# Design review: a minibinder for a Pseudonocardia CBS domain-containing protein

Target sequence: MTDHEVRLAARPETADDDPLVRTLMTRRLLGIVSGAPIPVALQLMADGVVRHLPVMDGDRCVALVGETDLLKSLVRRALTVADVCRPAPAVRPGDRRSTAAQVMAAAATDAVVVVDGDRLVGIVTATDLVRSLAAR

Starting binder, 63 residues: MKYEWKLKSDESIKVRPYVEGDYPNYANRFKKKYKGGVYPLYTFFPEKEDAEKKAKELKEQLN

The two are predicted to dock like this:
């Protein structure tokens, strides 16, 4: 016997359907400098089991590089992270998940950095967004 | 008071929280040698204990 009201069963109406970025972001990060050779970046990604690296200048995140960027660069004879990294689209910890998604879509990227002031505090990846949506 | 990241030799990796903010990240800066060059790398953790554990592991792995 199918219960037609199961679809209307009390989902908390105050459940956070658009949670804050700080509650879903990846906080354990690996970072690299722009002058690093691409093989070093790939090894760091493999060892850390990550597909994105914030590019750091001192304590500031100045760019972002993804695994796809690094792999495509091998056929283009790129030598360093600087040759292939992209501007780091950014959101703040107090932004909503939907804002992070909109920034990703606008930048045609699958990750954005999370900054508080001028300091890197996390990354939101497309996987983070999917995981957050799935956690119901 | 502010805490800053420092580039250190492999014997003196420091773990430094950010002073400001709701989201302190404990960071290690270490070096990776590759084909004659030395490149700063970074690890960030939400918890101090994780950063300290990683710093110990890195010291054991570096020459």

The site on this CBS domain-containing protein centers on an exposed strand, target L29 to I32, which pairs with the binder's third strand through backbone hydrogen bonds. On one side, a target helix presents P39, V40, Q43 and L44. Elsewhere, nonpolar target residues such as M25, M56 and V121 mix with the charged R22, R27, R28, D59 and R119.

All structures and binding outcomes here come from a structure prediction model, not from measurement. Each candidate is built on the running best and compared with it.

## The helix face and the paired strand

K32E is computed to be strongly unfavorable. In the starting design, binder K32 on strand 2 rests against target V40; with glutamate, the model cannot place the binder reliably. Glutamate probably offers too little hydrocarbon to this nonpolar spot while bringing a negative charge near it.

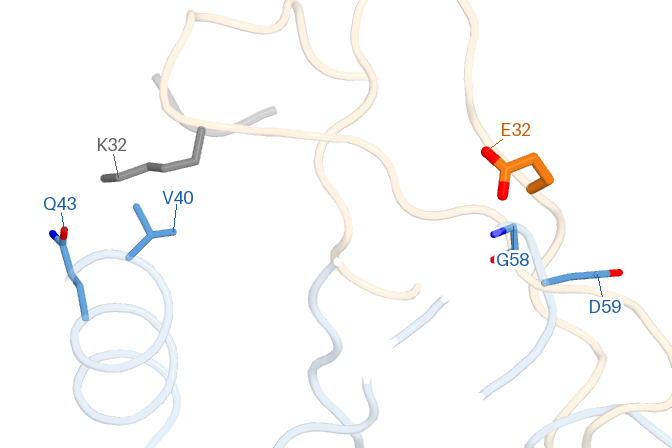
K32E overlaid on the earlier pose near target V40 and Q43, with the old side chain gray, the new one orange and target residues blue. In every panel, a dashed line is a polar contact in that particular model; the text goes by what most predictions agree on, which may be fewer bonds.

Y39I+F45E is predicted to bind far worse, so the starting design stands. At opposite ends of strand 3, binder Y39 covers target G35, A36 and P37, and binder F45 lies against target R28. The candidate has no dependable pose. Losing broad aromatic surfaces may loosen the strand, although the two effects cannot be separated.

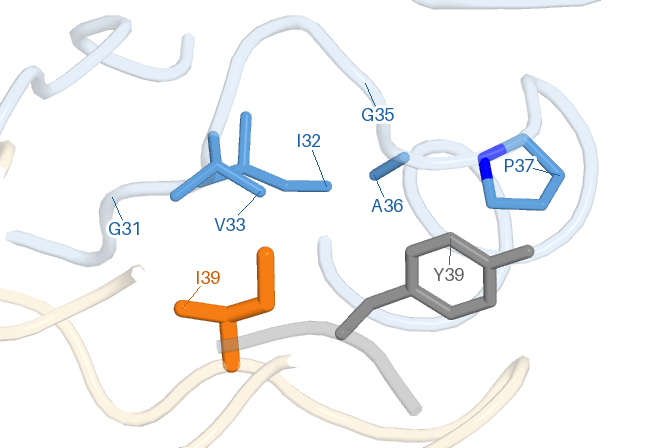
Y39I overlaid on the earlier pose, beside target V33, G35, A36 and P37.

## Around target R27 and V121

N25L is predicted to bind far better and becomes the running best. Binder N25, on strand 2, hydrogen bonds to the backbone of target V121, whereas leucine packs against target V121 and R27. Binder L58 in the helix also gains contact with target L30, L44 and D47. The benefit may therefore come from how the whole binder settles once asparagine is gone, as much as from leucine's own packing.

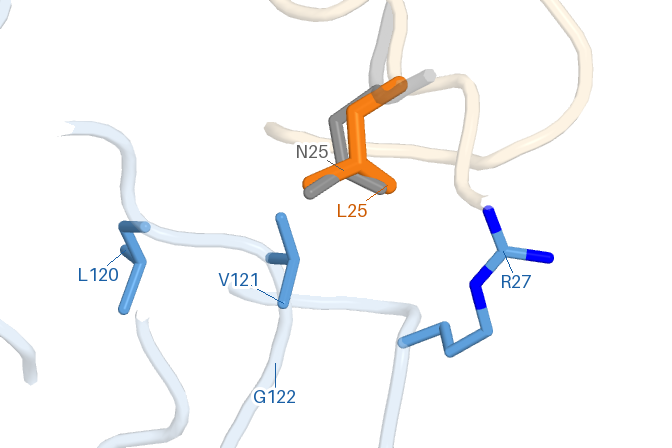
N25L among target R27, L120, V121 and G122.

Y23S+K54Y is computed to be highly unfavorable and is dropped. Binder Y23, in a loop, contacts target R22, P93 and V121 and hydrogen bonds to R22; serine hardly reaches them. The new tyrosine at binder helix position 54 meets target L30, which lysine only grazed, but binder K32 and Y34 lose contact with target V40 and P37, respectively. An underfilled loop site is a plausible cause, as is a shift imposed by the larger helix residue.

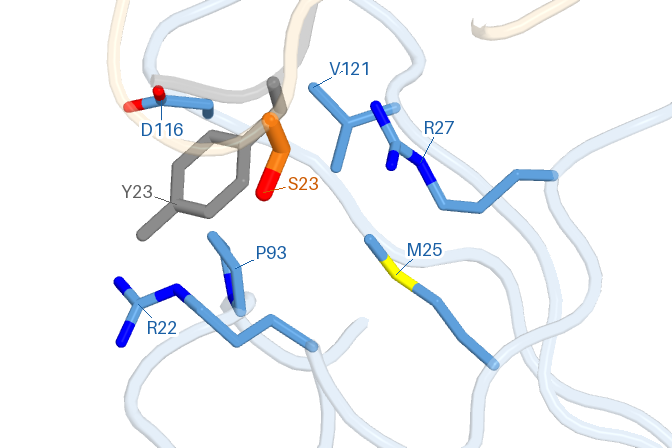
Y23S with target R22, M25, R27, P93 and V121.

## Aromatic contacts on and beside the paired strand

For Y18A+F45D, the prediction is far worse binding. In the running best, binder Y18 on strand 1 lies against target D59 and L120 and hydrogen bonds to their backbones, while binder F45 covers target R28. No trustworthy pose remains after the replacements. An acid might seem a natural partner for arginine, yet neither candidate with one at binder position 45 supports that idea, though each carries a second change.

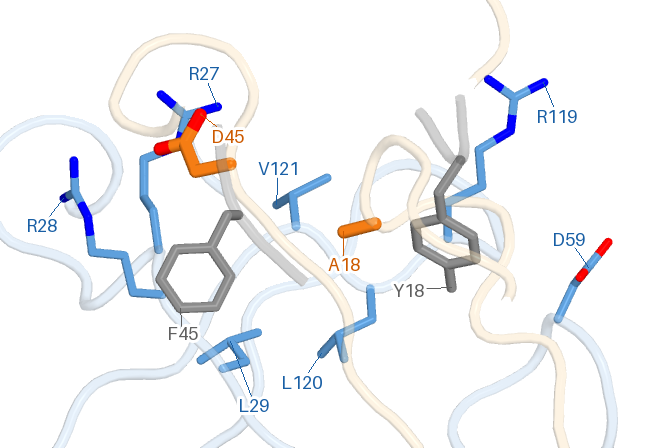
Y18A+F45D overlaid on the earlier pose, with target R28, D59, R119 and L120.

F44H+L62I is also computed to be strongly unfavorable. Binder F44 pairs its backbone with target L29 and sets its ring against target L29 and M56; binder L62, in the helix, touches target Q43 and L44. The candidate's placement is uncertain. Polar histidine may suit the leucine and methionine surface poorly, and beta-branched isoleucine may disturb the helix.

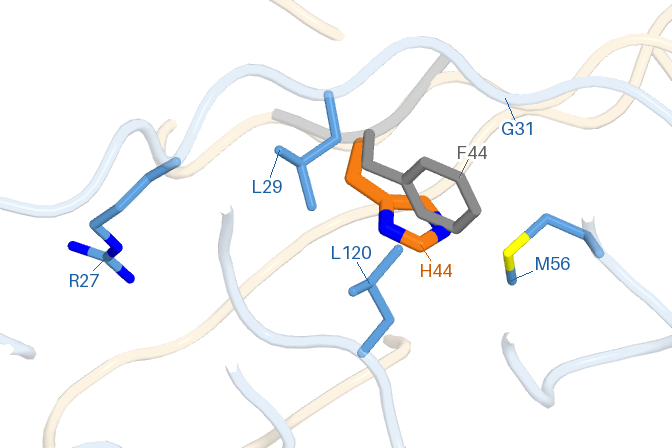
F44H near target L29, G31, M56 and L120.

Y23W+P24D is predicted to bind much worse, leaving the N25L design as the running best. Both binder loop residues form backbone hydrogen bonds to target R27, and the model finds no convincing arrangement once they are replaced. Tryptophan may be too bulky here, or the loop may need proline's rigidity to present its backbone.

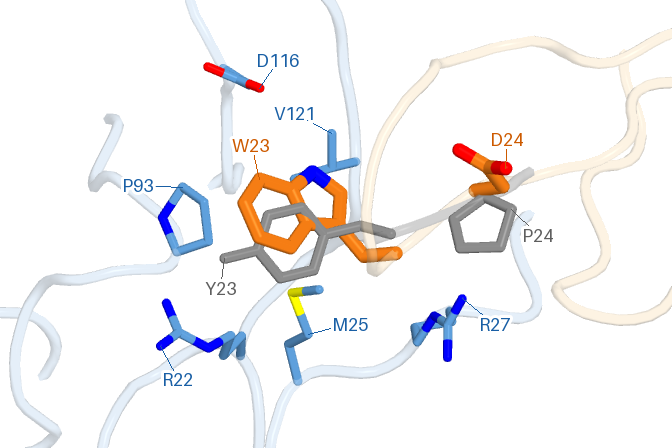
Y23W+P24D with target R22, M25, R27 and P93.

## The surface at target V40

N28V+K32I is computed to be favorable, and both replacements are carried forward. Binder position 28 has no lasting target contact as either residue, and binder I32 meets target V40 as the lysine did. Binder Y3 gains contact with target Q43, and binder W5 with target V40 and Q43, while some packing along and just beyond strand 3 is lost. Isoleucine is a good nonpolar match for valine, and both new residues favor strand structure, so either could contribute.

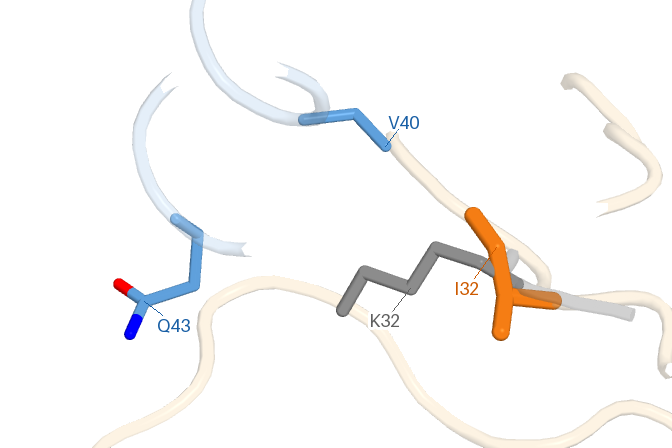
K32I beside target V40 and Q43.

## The charged rim

R16V+Y23D is predicted to bind about as well as the running best and is not kept. Valine on binder strand 1 gives up the salt bridge from R16 to target D59. Aspartate at binder position 23 retains most of tyrosine's neighbors and forms a salt bridge with target R22. Binder R29 also takes over the pairing with target D59, so gains may offset losses.

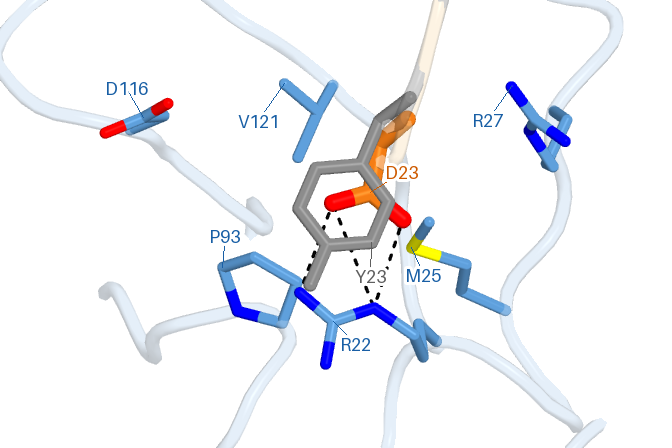
Y23D with target R22, M25, P93 and V121.

Y3K+Y23D is likewise computed to be neutral, and the running best stays. Binder Y3, in the N-terminal loop, packs against target Q43 and D47 and hydrogen bonds to D47; lysine only brushes Q43. Binder D23 again pairs with target R22. Together, these two candidates suggest that a complementary charge can stand in for the ring at position 23.

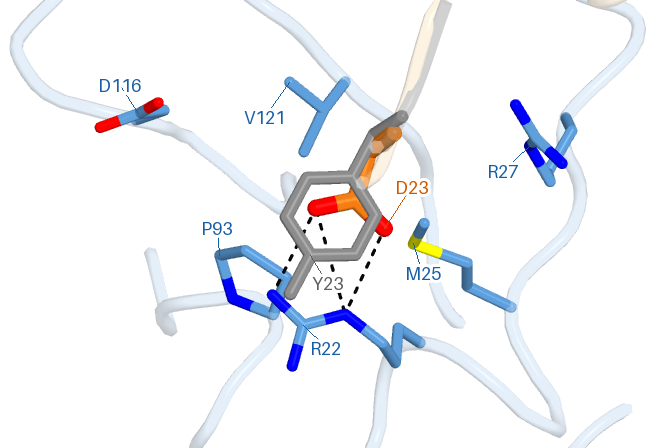
Y23D amid target R22, M25, R27, P93, D116 and V121.

With Y18F+D50E, predicted binding is essentially unchanged, and neither replacement is adopted. Lacking the hydroxyl, binder F18 loses the hydrogen bonds to the backbones of target D59 and L120, but it packs against target M56 and D59 and keeps its backbone bond to target R119. In the binder helix, E50 preserves the salt bridge that D50 makes with target R28. The ring and the charge appear to matter more than the exact residues.

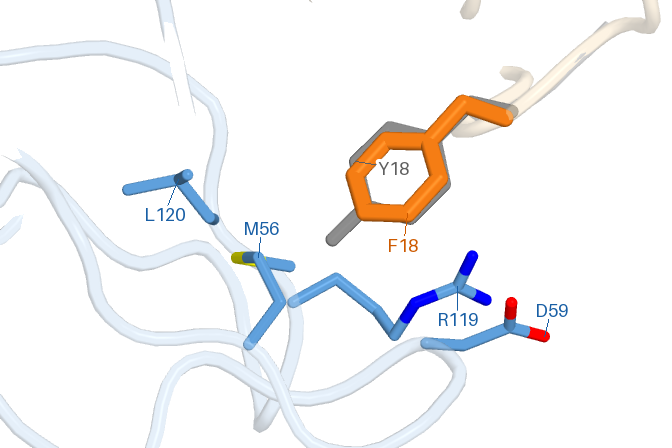
Y18F among target M56, D59, R119 and L120.

## The binder's N-terminal loop and strand contacts

Y3L+L25A is computed to make little difference and is set aside. Binder L3 touches target P39 in place of Q43 and D47, and binder A25 has no persistent contact where leucine met target R27 and V121. The contacts do not explain why these losses cost so little. The result does suggest that the N25L gain owes more to removing asparagine than to leucine specifically.

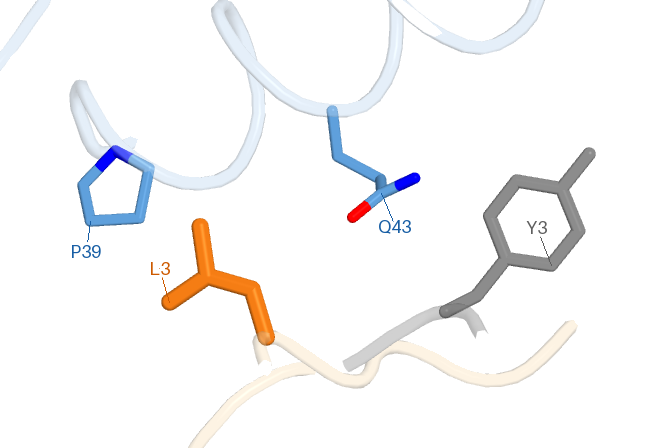
Y3L near target P39 and Q43, with the old binder overlaid on the new pose.

E4I+V19A is predicted to bind better and becomes the running best. Binder E4 has no stable partner, whereas isoleucine reaches target P39 and Q43. On strand 1, binder A19 keeps valine's contact with target R119 but not V121, and neighboring Y18 gains target M56. Added nonpolar cover on the target helix is a likely contributor, though the smaller residue at 19 may also help strand 1 settle.

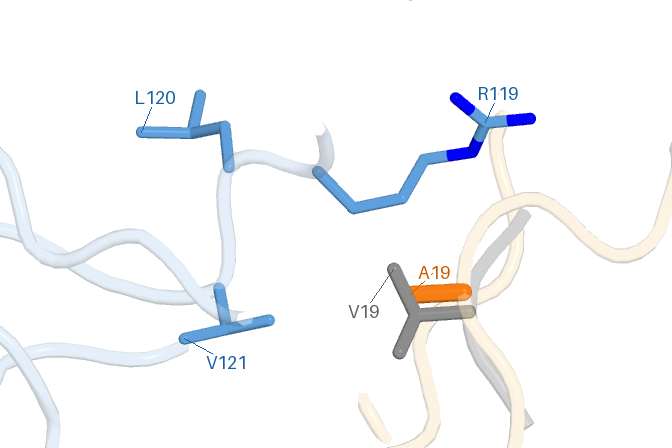
V19A beside target R119, L120 and V121.

I4L+L41F is computed to be strongly unfavorable and is discarded. Binder L4 still meets target P39 and Q43 and adds a backbone hydrogen bond to Q43. On strand 3, binder F41 touches target I32, V40 and L44, just as leucine does, so the direct contacts explain little. However, binder I32 loses target V40 and binder Y34 loses target P39, hinting that the larger ring may push strand 2 off the helix.

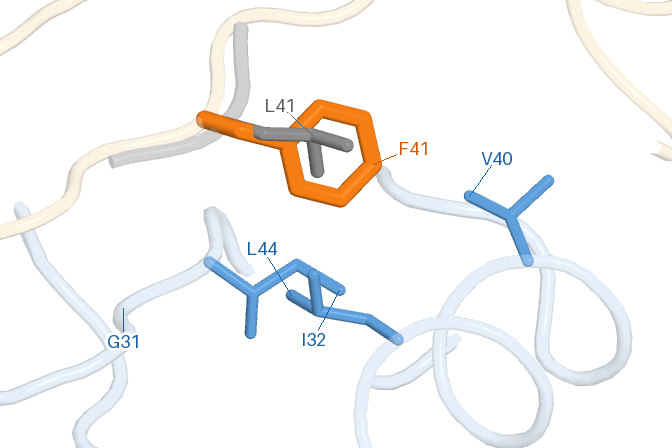
L41F against target G31, I32, V40 and L44.

Predicted binding is far worse for W5Q+Y18D, and the running best holds. Binder W5 spans target V40, Q43 and L44, while glutamine makes no sustained contact. Binder D18 forms a salt bridge with target R119 but gives up tyrosine's contacts with target M56, D59 and L120. Binder Y3 and I4 also lose part of their hold on the helix. The new charge pair apparently cannot make up for removing both rings.

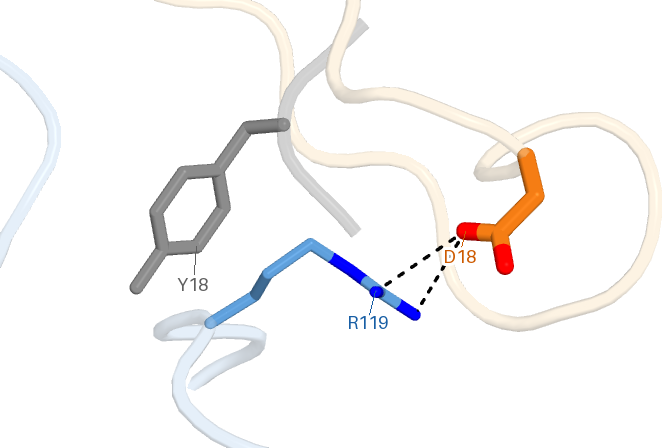
Y18D beside target R119, with the old binder overlaid on the new pose.

## The patch between target R22 and V121

Y23F+L25H is predicted to bind about equally well and is not retained. Binder F23 stays against target R22, M25, P93 and V121, losing target D116 and the backbone bond to target R27. Binder H25 packs against target R27 and V121, as leucine does, and hydrogen bonds to their backbones. Position 25 thus seems able to accept some polar side chains.

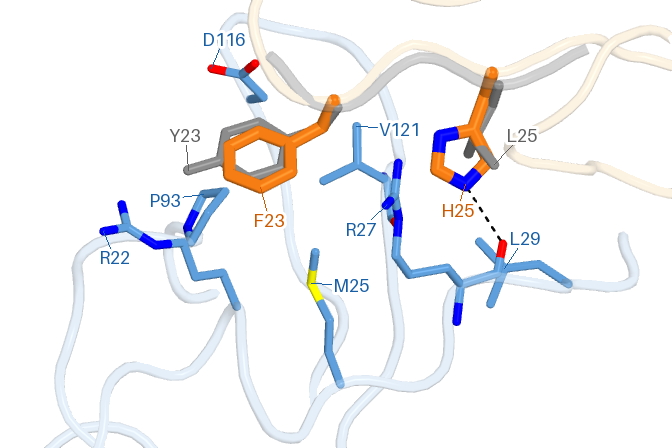
Y23F+L25H with target R22, M25, R27, P93 and V121.

## The whole interface

The best design overall carries E4I+V19A+N25L+N28V+K32I. It is predicted to bind far better than the start, with a confidently modelled interface.

Final sequence: MKYIWKLKSDESIKVRPYAEGDYPLYAVRFKIKYKGGVYPLYTFFPEKEDAEKKAKELKEQLN

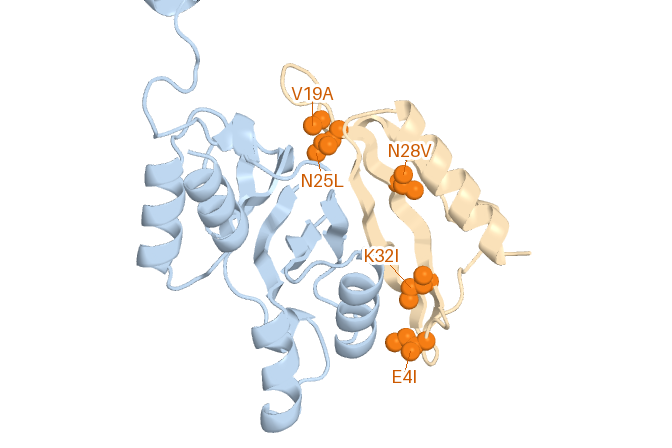
The final complex, with the target pale blue, the binder pale orange and side chains that differ from the start as orange spheres.

The predictions favor a binder strand paired with target L29 and G31 through binder F44 and Y42, flanked by aromatic Y39 and F45, with leucine at 41. Against the target helix, they favor a nonpolar cover of binder I4, W5, I32 and Y34, although the gains at 4 and 32 each come with a second replacement.

The rim allows more choice. Binder position 18 does well with tyrosine or phenylalanine, and position 23 with either ring or an aspartate facing target R22. Binder position 50 accepts either acid opposite target R28. At binder position 25, leucine is clearly favored over asparagine, and alanine and histidine are tolerated in the combinations tried.

The clearest thing to avoid in the binder is glutamate at 32. On the less direct evidence of paired replacements, the predictions also disfavor stripping the rings from 5, 18, 39 or 45, placing histidine at 44, enlarging 41 to phenylalanine, and putting serine or tryptophan at 23. Despite the target's many arginines, they generally favor keeping aromatic packing over trading it for an acid, with position 23 the one exception seen.